# Designing an antibody Fv against a CdiI immunity protein

The target, a CdiI immunity protein domain-containing protein from Alphaproteobacteria (residues unprefixed): MKLYRDEHNDPRAEAEGDLAILAAYLESDVQEDKEAAIELLQFLERKHGERIGNAYSITFDDKYVSIEPLHDAEGVQKIGRNIFFQAVEAWIVFISD

The starting Fv (heavy chain H:, light chain L:, each numbered sequentially): VH: EVQLVQSGAELKKPGESLKISCKASGYRFTKSFIVWVRQMPGEGLEWMGSIDPGDSYTRYSLSFEGRVTFSVDKSTTTAYLQWSSLKVSDSAIYYCARRTFGPGNQMYHDPWGQGTLVTVSS VL: DIVMTQSPSSLSASVGDRVTITCRASQSIDFSLNWYQQKPGKAPKVLIYAADNLLSGIPSRFSGSGSGSHFTLTISSLQPEDFATYYCQEVGLGTRNTFGQGTKVEIK

Folding the sequences together gives this model.
């Protein structure tokens, strides 16, 4: 997943395949909010939790992180917990610049 | 060139406090987490936890939570590991390391400091 | 909690031998596993990240493989400078980033 700032200095993520929804989630529902990102890691550690954001809902269980567009439940994607952990940690470092 | 230089060996008694340092250079200090690792004599490596130098966001291993404190000084690009009351069982070598990401956001620790030997004996 | 178990805990081999060290995780960590080398009196040095990615400057005789819960580090032709202790480390799900207990390689 490639992290960069756009022409408006907003944080962006570019990813392919199964990670595209995670990139979209970070851009839309996390953005520069480091405390929100840290909370996601706490839910991940607990293997339990749900957060409803502006564009997505996200849920955590013992195998996956599920990201669902609020207006398209069929668009839900499951992300491996290891991949999610490392992507969010990278995002935290990136937005802390 | 990226370097982590740790403070020198310490000889302490049980119950004393201690603060050891890890001076970072060659990169933007707030761009990478600092990790602490313990190695007891003749034993393997134990991950103690990490600190984000940007805002002091800290994660401790369960084995070390409440027993040590991590801190940073951004103005001197230095990370600290601190005990309020040392025990003989704290005798070990303590390493700091930089948390780095490879392609695909895969984490590893590089570089490492040279280590600080802490000896606690009555 | 993720437990990382290395085997063997020690081995002796001759220069030129092929050496294989294994690391087992108590639950799947996908490919989020690193390998480190530590020589006596020195800090650890990363050899491999994400199971099979060799760091720049590390000799090509070192290789890693595996995913899920079973991983191997292979030294295809052991050299005298490879006398060291080798550690695996999980970096995935673990809030602990747990190391294996280490494998000591002695040159016969």
């Amino acid at each position: 997943m490639k992290l960069y700032r756009d022409e408006h200095n907003d944080p962006r993520a570019e990813a392919e395949g199964d990670l595209a929804i995670l990139a979209a989630y970070l851009e839309s529902d996390v953005q520069e909010d480091k405390e929100a990102a840290i909370e996601l890691l706490q839910f991940l550690e607990r293997k339990h939790g749900e957060r409803i954001g502006n564009a997505y809902s996200i849920t955590f269980d013992d195998k996956y992180v599920s990201i669902e567009p609020l207006h398209d439940a069929e668009g839900v994607q499951k992300i491996g917990r290891n991949i999610f952990f490392q992507a969010v940690e990278a995002w935290i470092v990136f937005i802390s610049d | 060139e990226v370097q982590l230089v740790q403070s020198g060996a310490e000889l302490k008694k049980p119950g004393e406090s201690l603060k050891i340092s890890c001076k970072a250079s060659g990169y933007r200090f707030t761009k990478s987490f600092i990790v602490w690792v313990r190695q007891m004599p003749g034993e393997g490596l134990e991950w103690m936890g990490s600190i984000d130098p940007g805002d002091s966001y800290t994660r401790y291993s369960l084995s070390f939570e409440g027993r040590v404190t991590f801190s940073v000084d951004k103005s001197t690009t230095t990370a600290y590991l601190q005990w309020s009351s040392l025990k003989v069982s704290d005798s070990a070598i303590y390493y700091c390391a930089r948390r780095t990401f490879g392609p695909g956001n895969q984490m590893y620790h590089d570089p490492w400091g040279q280590g600080t030997l802490v000896t606690v004996s009555s | 909690d993720i437990v990382m178990t290395q085997s063997p805990s020690s081995l002796s081999a001759s220069v030129g031998d092929r050496v294989t060290i294994t690391c087992r995780a108590s639950q799947s960590i996908d490919f989020s596993l690193n390998w480190y080398q530590q020589k006596p009196g020195k800090a650890p040095k990363v050899l491999i990240y994400a199971a099979d990615n060799l760091l720049s400057g590390i000799p090509s005789r070192f290789s890693g493989s595996g995913s899920g819960s079973h991983f191997t580090l292979t030294i295809s032709s052991l050299q005298p400078e490879d006398f060291a202790t080798y550690y695996c480390q999980e970096v995935g799900l673990g809030t602990r980033n747990t190391f294996g207990q280490g494998t000591k390689v002695e040159i016969k």

All structures and effects on binding described here are computed, not measured.

## Variant 1

What does H:R59->M, in CDR-H2, do to the starting design?

Prediction: The variant underperforms in silico. H:R59 packs against F85 and forms a salt bridge with E89, both on a target helix. With methionine, no reliable pose emerges. It offers a long greasy chain but no charge, so the lost ion pair is a likely cause. The starting design remains the template.

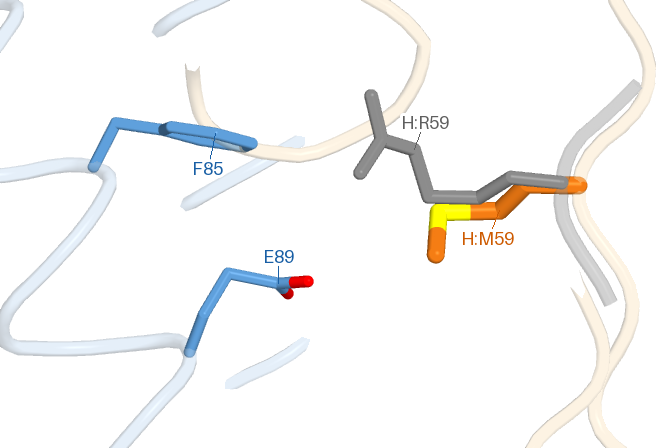
H:R59->M overlaid on the template's pose near F85 and E89, with the old side chain gray, the new one orange and target residues blue. These views use one predicted model apiece and draw its polar contacts as dashes; the text goes by what most predictions agree on, which may be fewer bonds.

## Variant 2

How does the CDR-H2 pair H:Y57->H/H:R59->Q fare?

Prediction: It is a far poorer predicted binder. In the template, H:Y57 rests on I38 while H:R59 engages F85 and E89. The variant cannot be placed with confidence. Histidine offers a smaller, more polar ring and glutamine again removes the charge, but their shares of the loss are unknown.

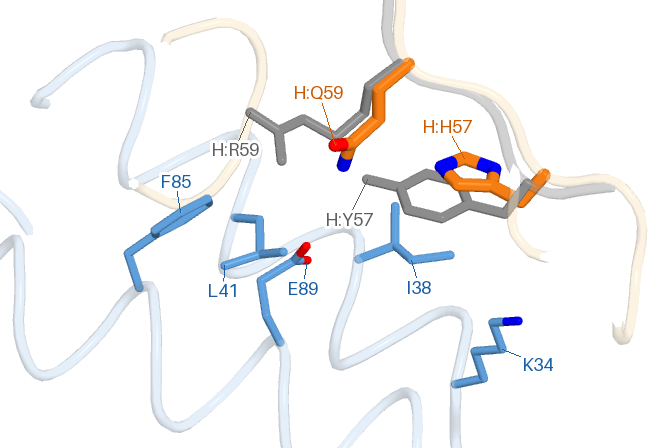
H:Y57->H/H:R59->Q overlaid on the template's pose near I38, F85 and E89.

## Variant 3

What follows from L:S32->G in CDR-L1?

Prediction: The template outperforms this variant in silico. L:S32 hydrogen-bonds to Q86, and with glycine the pose becomes uncertain. Losing the hydroxyl probably matters, although glycine may also loosen the loop.

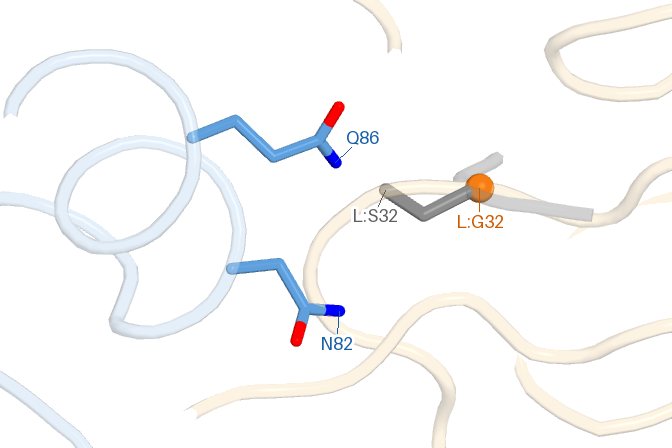
L:S32->G overlaid on the template's pose near N82 and Q86.

## Variant 4

What is the effect of L:T95->P in CDR-L3?

Prediction: The result is a poorer predicted binder. Threonine lies against E45, whereas the proline variant has no dependable pose. Proline removes both a hydroxyl and a backbone NH and restricts the backbone, which could reshape the loop.

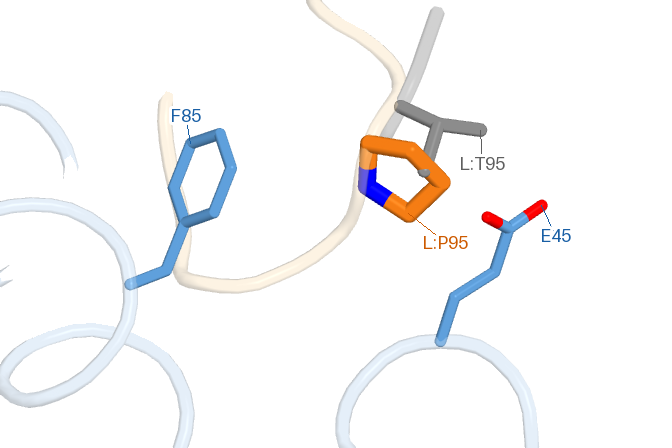
L:T95->P overlaid on the template's pose near E45 and F85.

## Variant 5

How does H:N105->L/L:G92->D, which alters both CDR3 loops, compare?

Prediction: It underperforms by a wide margin in silico. H:N105 hydrogen-bonds to the backbone of M1 and packs on A90, while L:G92 only grazes N82 and F85. The variant's pose is unresolved. Leucine cannot make that hydrogen bond, and aspartate adds bulk and charge where there was no side chain. Either could be responsible.

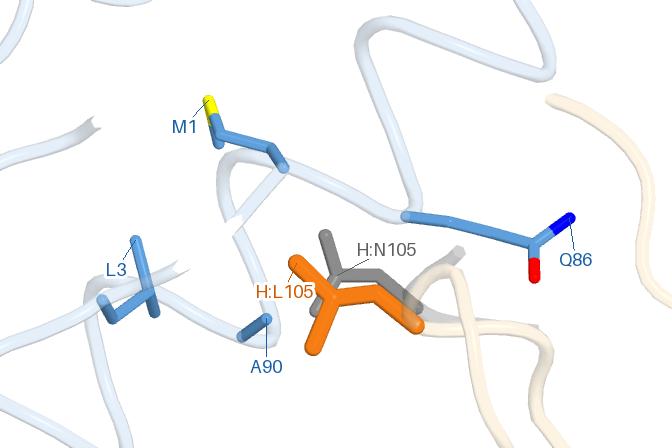
H:N105->L overlaid on the template's pose near M1, Q86 and A90.

## Variant 6

What happens with L:I29->V in CDR-L1?

Prediction: The variant is level with the template in silico. Isoleucine and valine both just brush N82, so trimming one carbon seems to cost little here. The substitution is not carried forward.

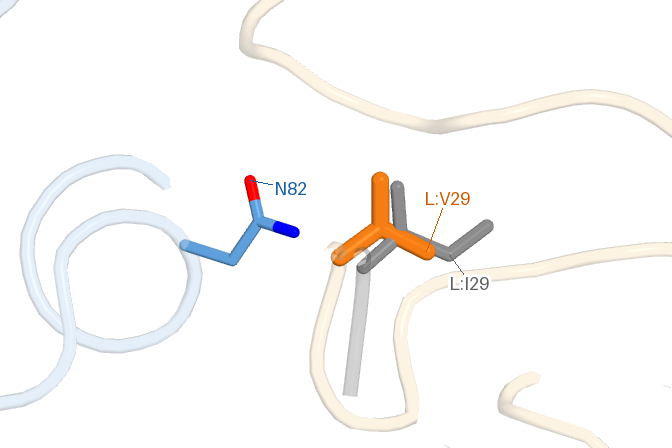
L:I29->V beside target residue N82.

## Variant 7

What comes of H:Y57->N/L:L93->F, in CDR-H2 and CDR-L3?

Prediction: This is a poorer predicted binder. The template sets H:Y57 against I38 and L:L93 against R81 and N82, but the variant has no trustworthy pose. Asparagine gives up an aromatic surface, and phenylalanine enlarges a hydrophobic one. Because they change together, the result is no verdict on either alone.

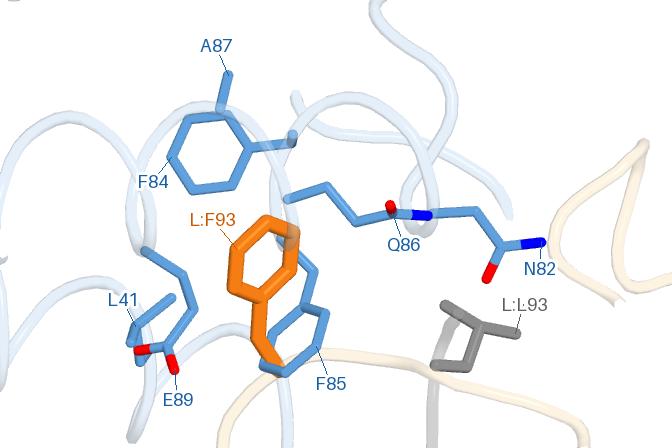
L:L93->F overlaid on the template's pose near L41, N82 and F85.

## Variant 8

How does H:D55->T/L:G92->L, in the same two loops, perform?

Prediction: It falls far below the template in silico. H:D55 packs against K34 and forms a salt bridge with it, which neutral threonine cannot do. Leucine may crowd the spot where L:G92 skims N82 and F85. With the pose uncertain, both explanations remain inferences.

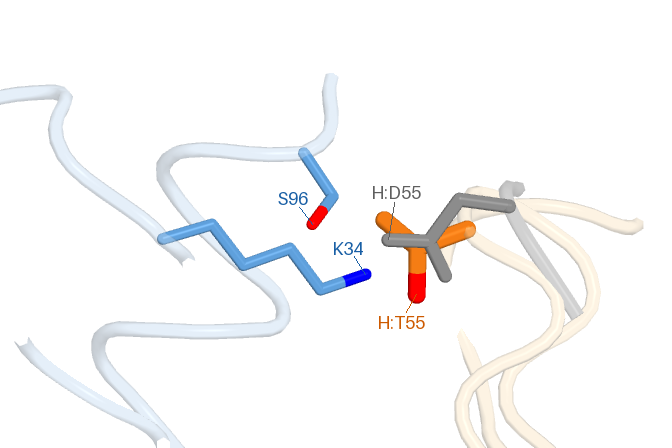
H:D55->T overlaid on the template's pose near K34 and S96.

## Variant 9

What does H:D52->F do in CDR-H2?

Prediction: The variant outperforms the template in silico. Aspartate forms a salt bridge with K34, while phenylalanine instead packs on V93 and S96, at the end of the target's last helix. Elsewhere, H:M107 gains packing on E89 as H:R99 loses it.

H:D55 still pairs with K34, so covering a partly hydrophobic patch is plausibly worth more than a second acid near that lysine. This variant becomes the template.

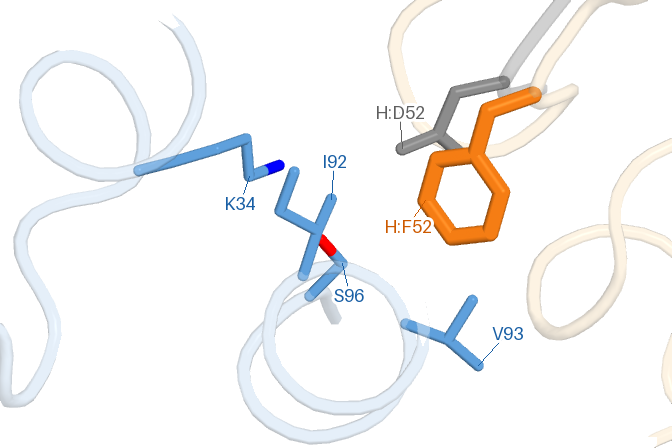
H:D52->F among target residues K34, I92, V93 and S96.

## Variant 10

On this template, what is the effect of H:D55->E/L:L93->F?

Prediction: The pair makes a better predicted binder. Glutamate, one carbon longer than aspartate, keeps the K34 salt bridge, packs on K34 and S96, and hydrogen-bonds to S96. In CDR-L3, leucine touches L44, R81 and N82, whereas phenylalanine spreads over L44, E45, R81 and F85. In addition, H:K31 gains hydrogen bonds to the backbone of V93 and S96, and H:F52 reaches I92.

Longer reach and a broader ring may both help, but neither is isolated. L:L93->F also appears in variant 7, so that loss may reflect H:Y57->N or the earlier template. Both substitutions are carried forward.

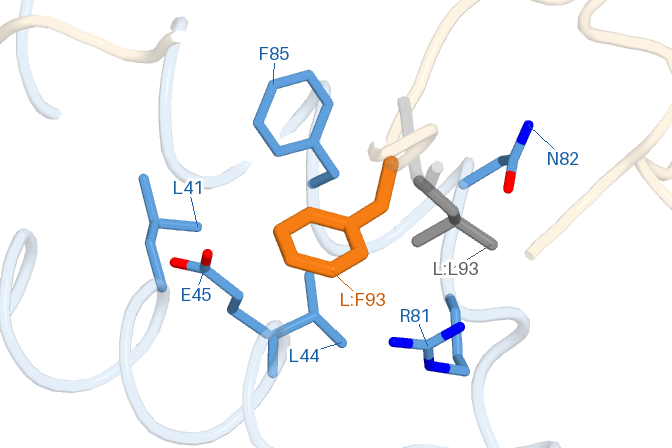
L:L93->F among target residues L44, E45, R81, N82 and F85.

## Variant 11

What about H:G104->N/L:F93->Y, one substitution in each CDR3?

Prediction: In silico, this variant outperforms the template. H:N104, like the glycine before it, scarcely meets M1. L:Y93 keeps the packing on R81, gives up that on L44, E45 and F85, and hydrogen-bonds to the backbone of D62, while its own backbone bonds to R81. L:T95 now covers L44 and F85. H:R59 leaves F85 and gains a salt bridge with E45, and H:Y57 stops packing on E89.

The contacts point toward tyrosine, whose hydroxyl can anchor the ring, though an effect of asparagine on loop shape cannot be excluded. Both enter the template.

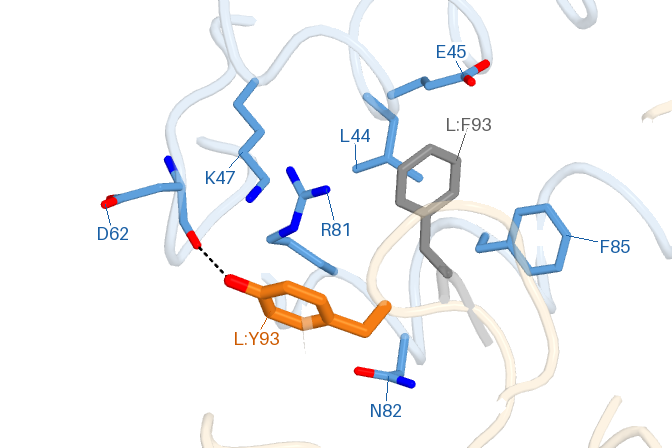
L:F93->Y among target residues L44, D62, R81 and F85.

## Variant 12

How does H:M107->I, in CDR-H3, compare?

Prediction: The two are comparable predicted binders. Isoleucine reproduces methionine's packing on F85, Q86 and E89 and keeps the backbone hydrogen bond to Q86, which needs no particular side chain. H:F101 adds a contact with V93 without evident benefit. Either hydrophobic shape seems to serve, and the template keeps methionine.

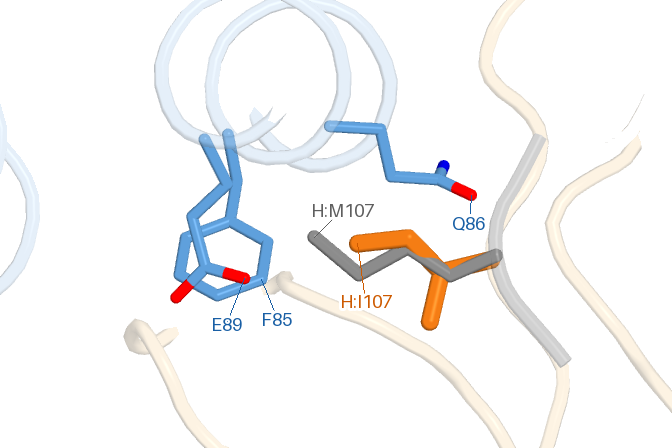
H:M107->I beside target residues F85, Q86 and E89.

## Variant 13

And the combination H:M107->I/L:R96->S?

Prediction: It too roughly matches the template in silico. H:I107 holds F85 and Q86, though not E89, and H:F101 again reaches V93. In CDR-L3, L:R96 forms a salt bridge with E45, but serine makes no stable target contact, and L:T95 loses L44.

Since isoleucine alone is neutral, this salt bridge appears dispensable, perhaps because H:R59 also pairs with E45. Neither substitution is kept.

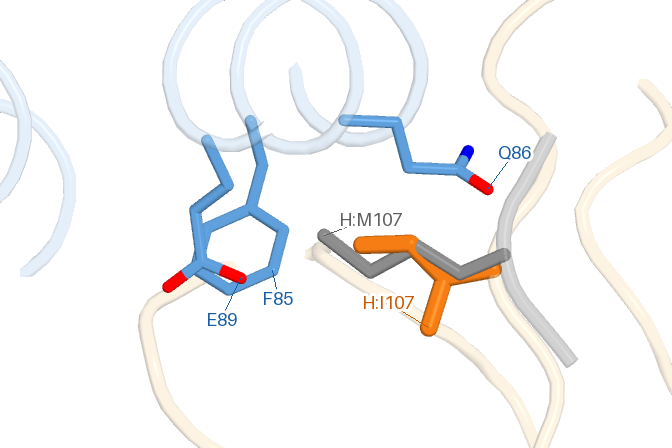
H:M107->I, as modelled in this pair, beside F85, Q86 and E89.

## Variant 14

What does H:E55->N do in CDR-H2?

Prediction: It yields a poorer predicted binder. The shorter, neutral asparagine only brushes K34 and I38, losing glutamate's packing, its K34 salt bridge and its S96 hydrogen bond. The bond from H:K31 to the V93 backbone also disappears. Together with variants 8 and 10, this suggests that charge, and probably reach, matter here.

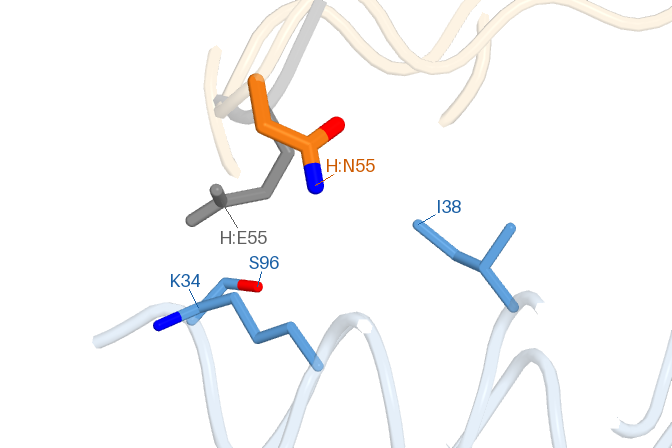
H:E55->N near target residues K34, I38 and S96.

## Variant 15

How does H:Y57->E/L:S32->M, in CDR-H2 and CDR-L1, fare?

Prediction: The variant underperforms heavily in silico and has no convincing pose. In the template, H:Y57 packs on I38 and hydrogen-bonds to E89, while L:S32 packs on N82 and hydrogen-bonds to Q86. Glutamate could be repelled by E89, and methionine, like glycine earlier, lacks serine's hydroxyl. Both changes are plausible liabilities, and the pair does not separate them.

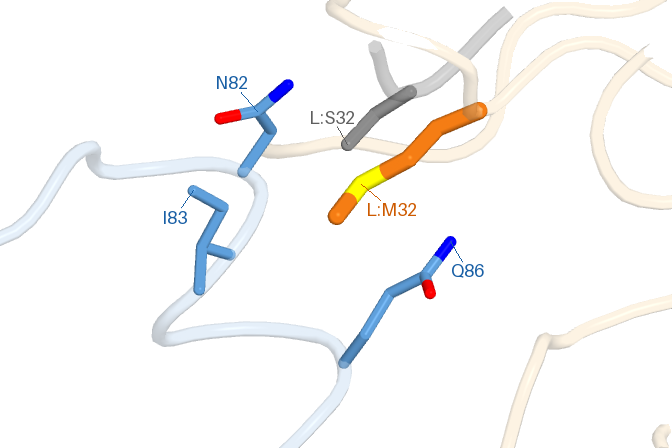
L:S32->M overlaid on the template's pose near N82, I83 and Q86.

## Variant 16

What follows from H:R28->H/L:T95->I, in CDR-H1 and CDR-L3?

Prediction: The template is the better predicted binder. H:R28 is by now only in marginal contact with D97, and histidine makes no lasting contact. L:I95 packs on L44, E45 and F85 just as threonine does. Three hydrogen bonds vanish elsewhere: H:K31 to the V93 backbone, L:E90 to N82, and L:Y93 to the D62 backbone.

The substituted residues' own contacts explain little. The bulkier isoleucine might shift CDR-L3, but histidine may also contribute.

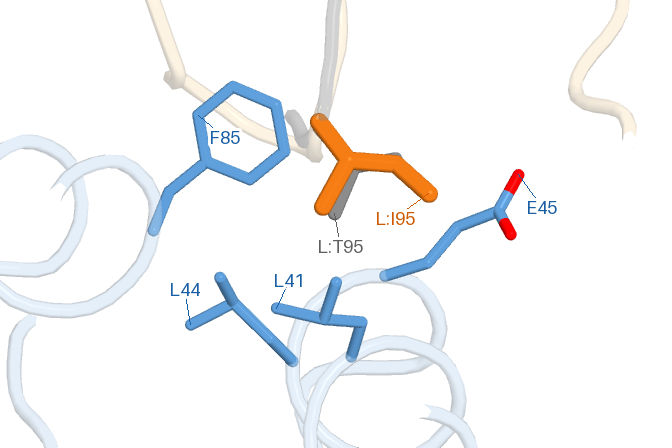
L:T95->I among target residues L41, L44, E45 and F85.

## Variant 17

What is the effect of L:G92->E in CDR-L3?

Prediction: This is a much poorer predicted binder. Glycine lightly touches L44, R81, N82 and F85. Glutamate packs on N82, and L:Y93 gains F85, but N82 loses its hydrogen bonds with L:E90 and the L:V91 backbone. The bond from H:K31 to V93 goes too.

Aspartate and leucine here also accompany large losses, and this variant isolates the position. The loop probably needs glycine's small size or backbone freedom to sit against the helix.

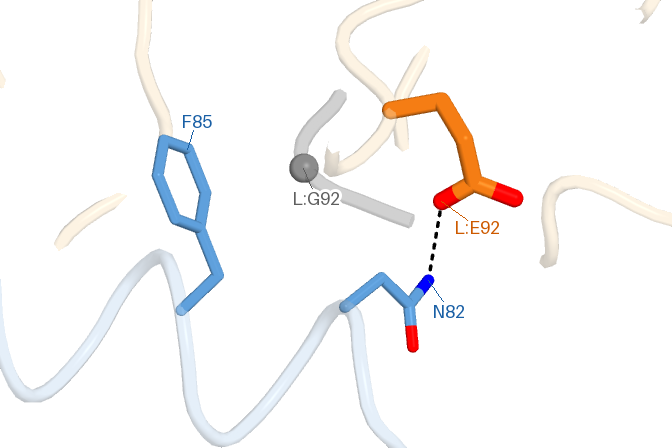
L:G92->E beside target residues N82 and F85.

## The resulting design

Variant 11 is the best overall, carrying H:D52->F/H:D55->E/H:G104->N/L:L93->Y. It far outperforms the starting design in silico, and its interface is predicted with confidence.

Its sequence: VH: EVQLVQSGAELKKPGESLKISCKASGYRFTKSFIVWVRQMPGEGLEWMGSIFPGESYTRYSLSFEGRVTFSVDKSTTTAYLQWSSLKVSDSAIYYCARRTFGPNNQMYHDPWGQGTLVTVSS VL: DIVMTQSPSSLSASVGDRVTITCRASQSIDFSLNWYQQKPGKAPKVLIYAADNLLSGIPSRFSGSGSGSHFTLTISSLQPEDFATYYCQEVGYGTRNTFGQGTKVEIK

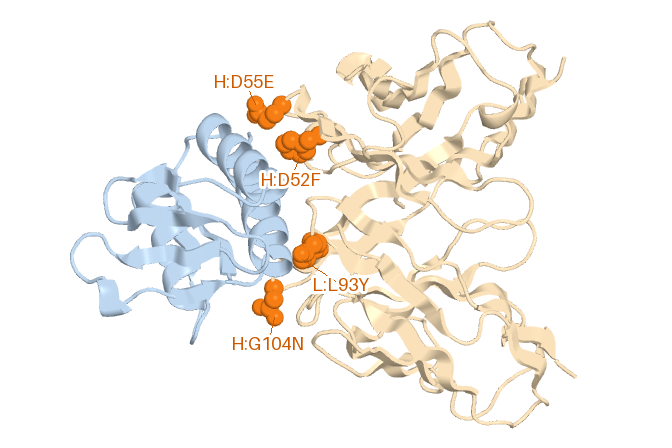
The whole final complex, with the target pale blue, the binder pale orange and side chains that differ from the start as orange spheres.

## What this target wants from a binder

The modelled interface follows the target's last helix, from R81 to V93, with support from K34, I38, L44 and E45. At one end, the predictions favor an aromatic H:F52 over I92, V93 and S96, and a long acid, H:E55, reaching K34 and S96. H:K31 bonds to the target backbone nearby.

In the middle, H:F33, H:F101 and H:M107 provide packing, with isoleucine equally acceptable at H:107, and H:R99 pairs with E89. The predictions favor a positive charge at H:59 and a small hydroxyl side chain at L:32 for Q86. H:Y57 also looks worth keeping, although it is never replaced alone.

At the other end, they favor an aromatic at L:93, with tyrosine in the best design, alongside L:G92, L:T95 and intact hydrogen bonds to N82. L:I29 and L:R96 appear more forgiving.

The predictions argue against neutralizing H:55 or H:59, removing the L:32 hydroxyl, placing proline at L:95 and, most strongly, adding a side chain at L:92.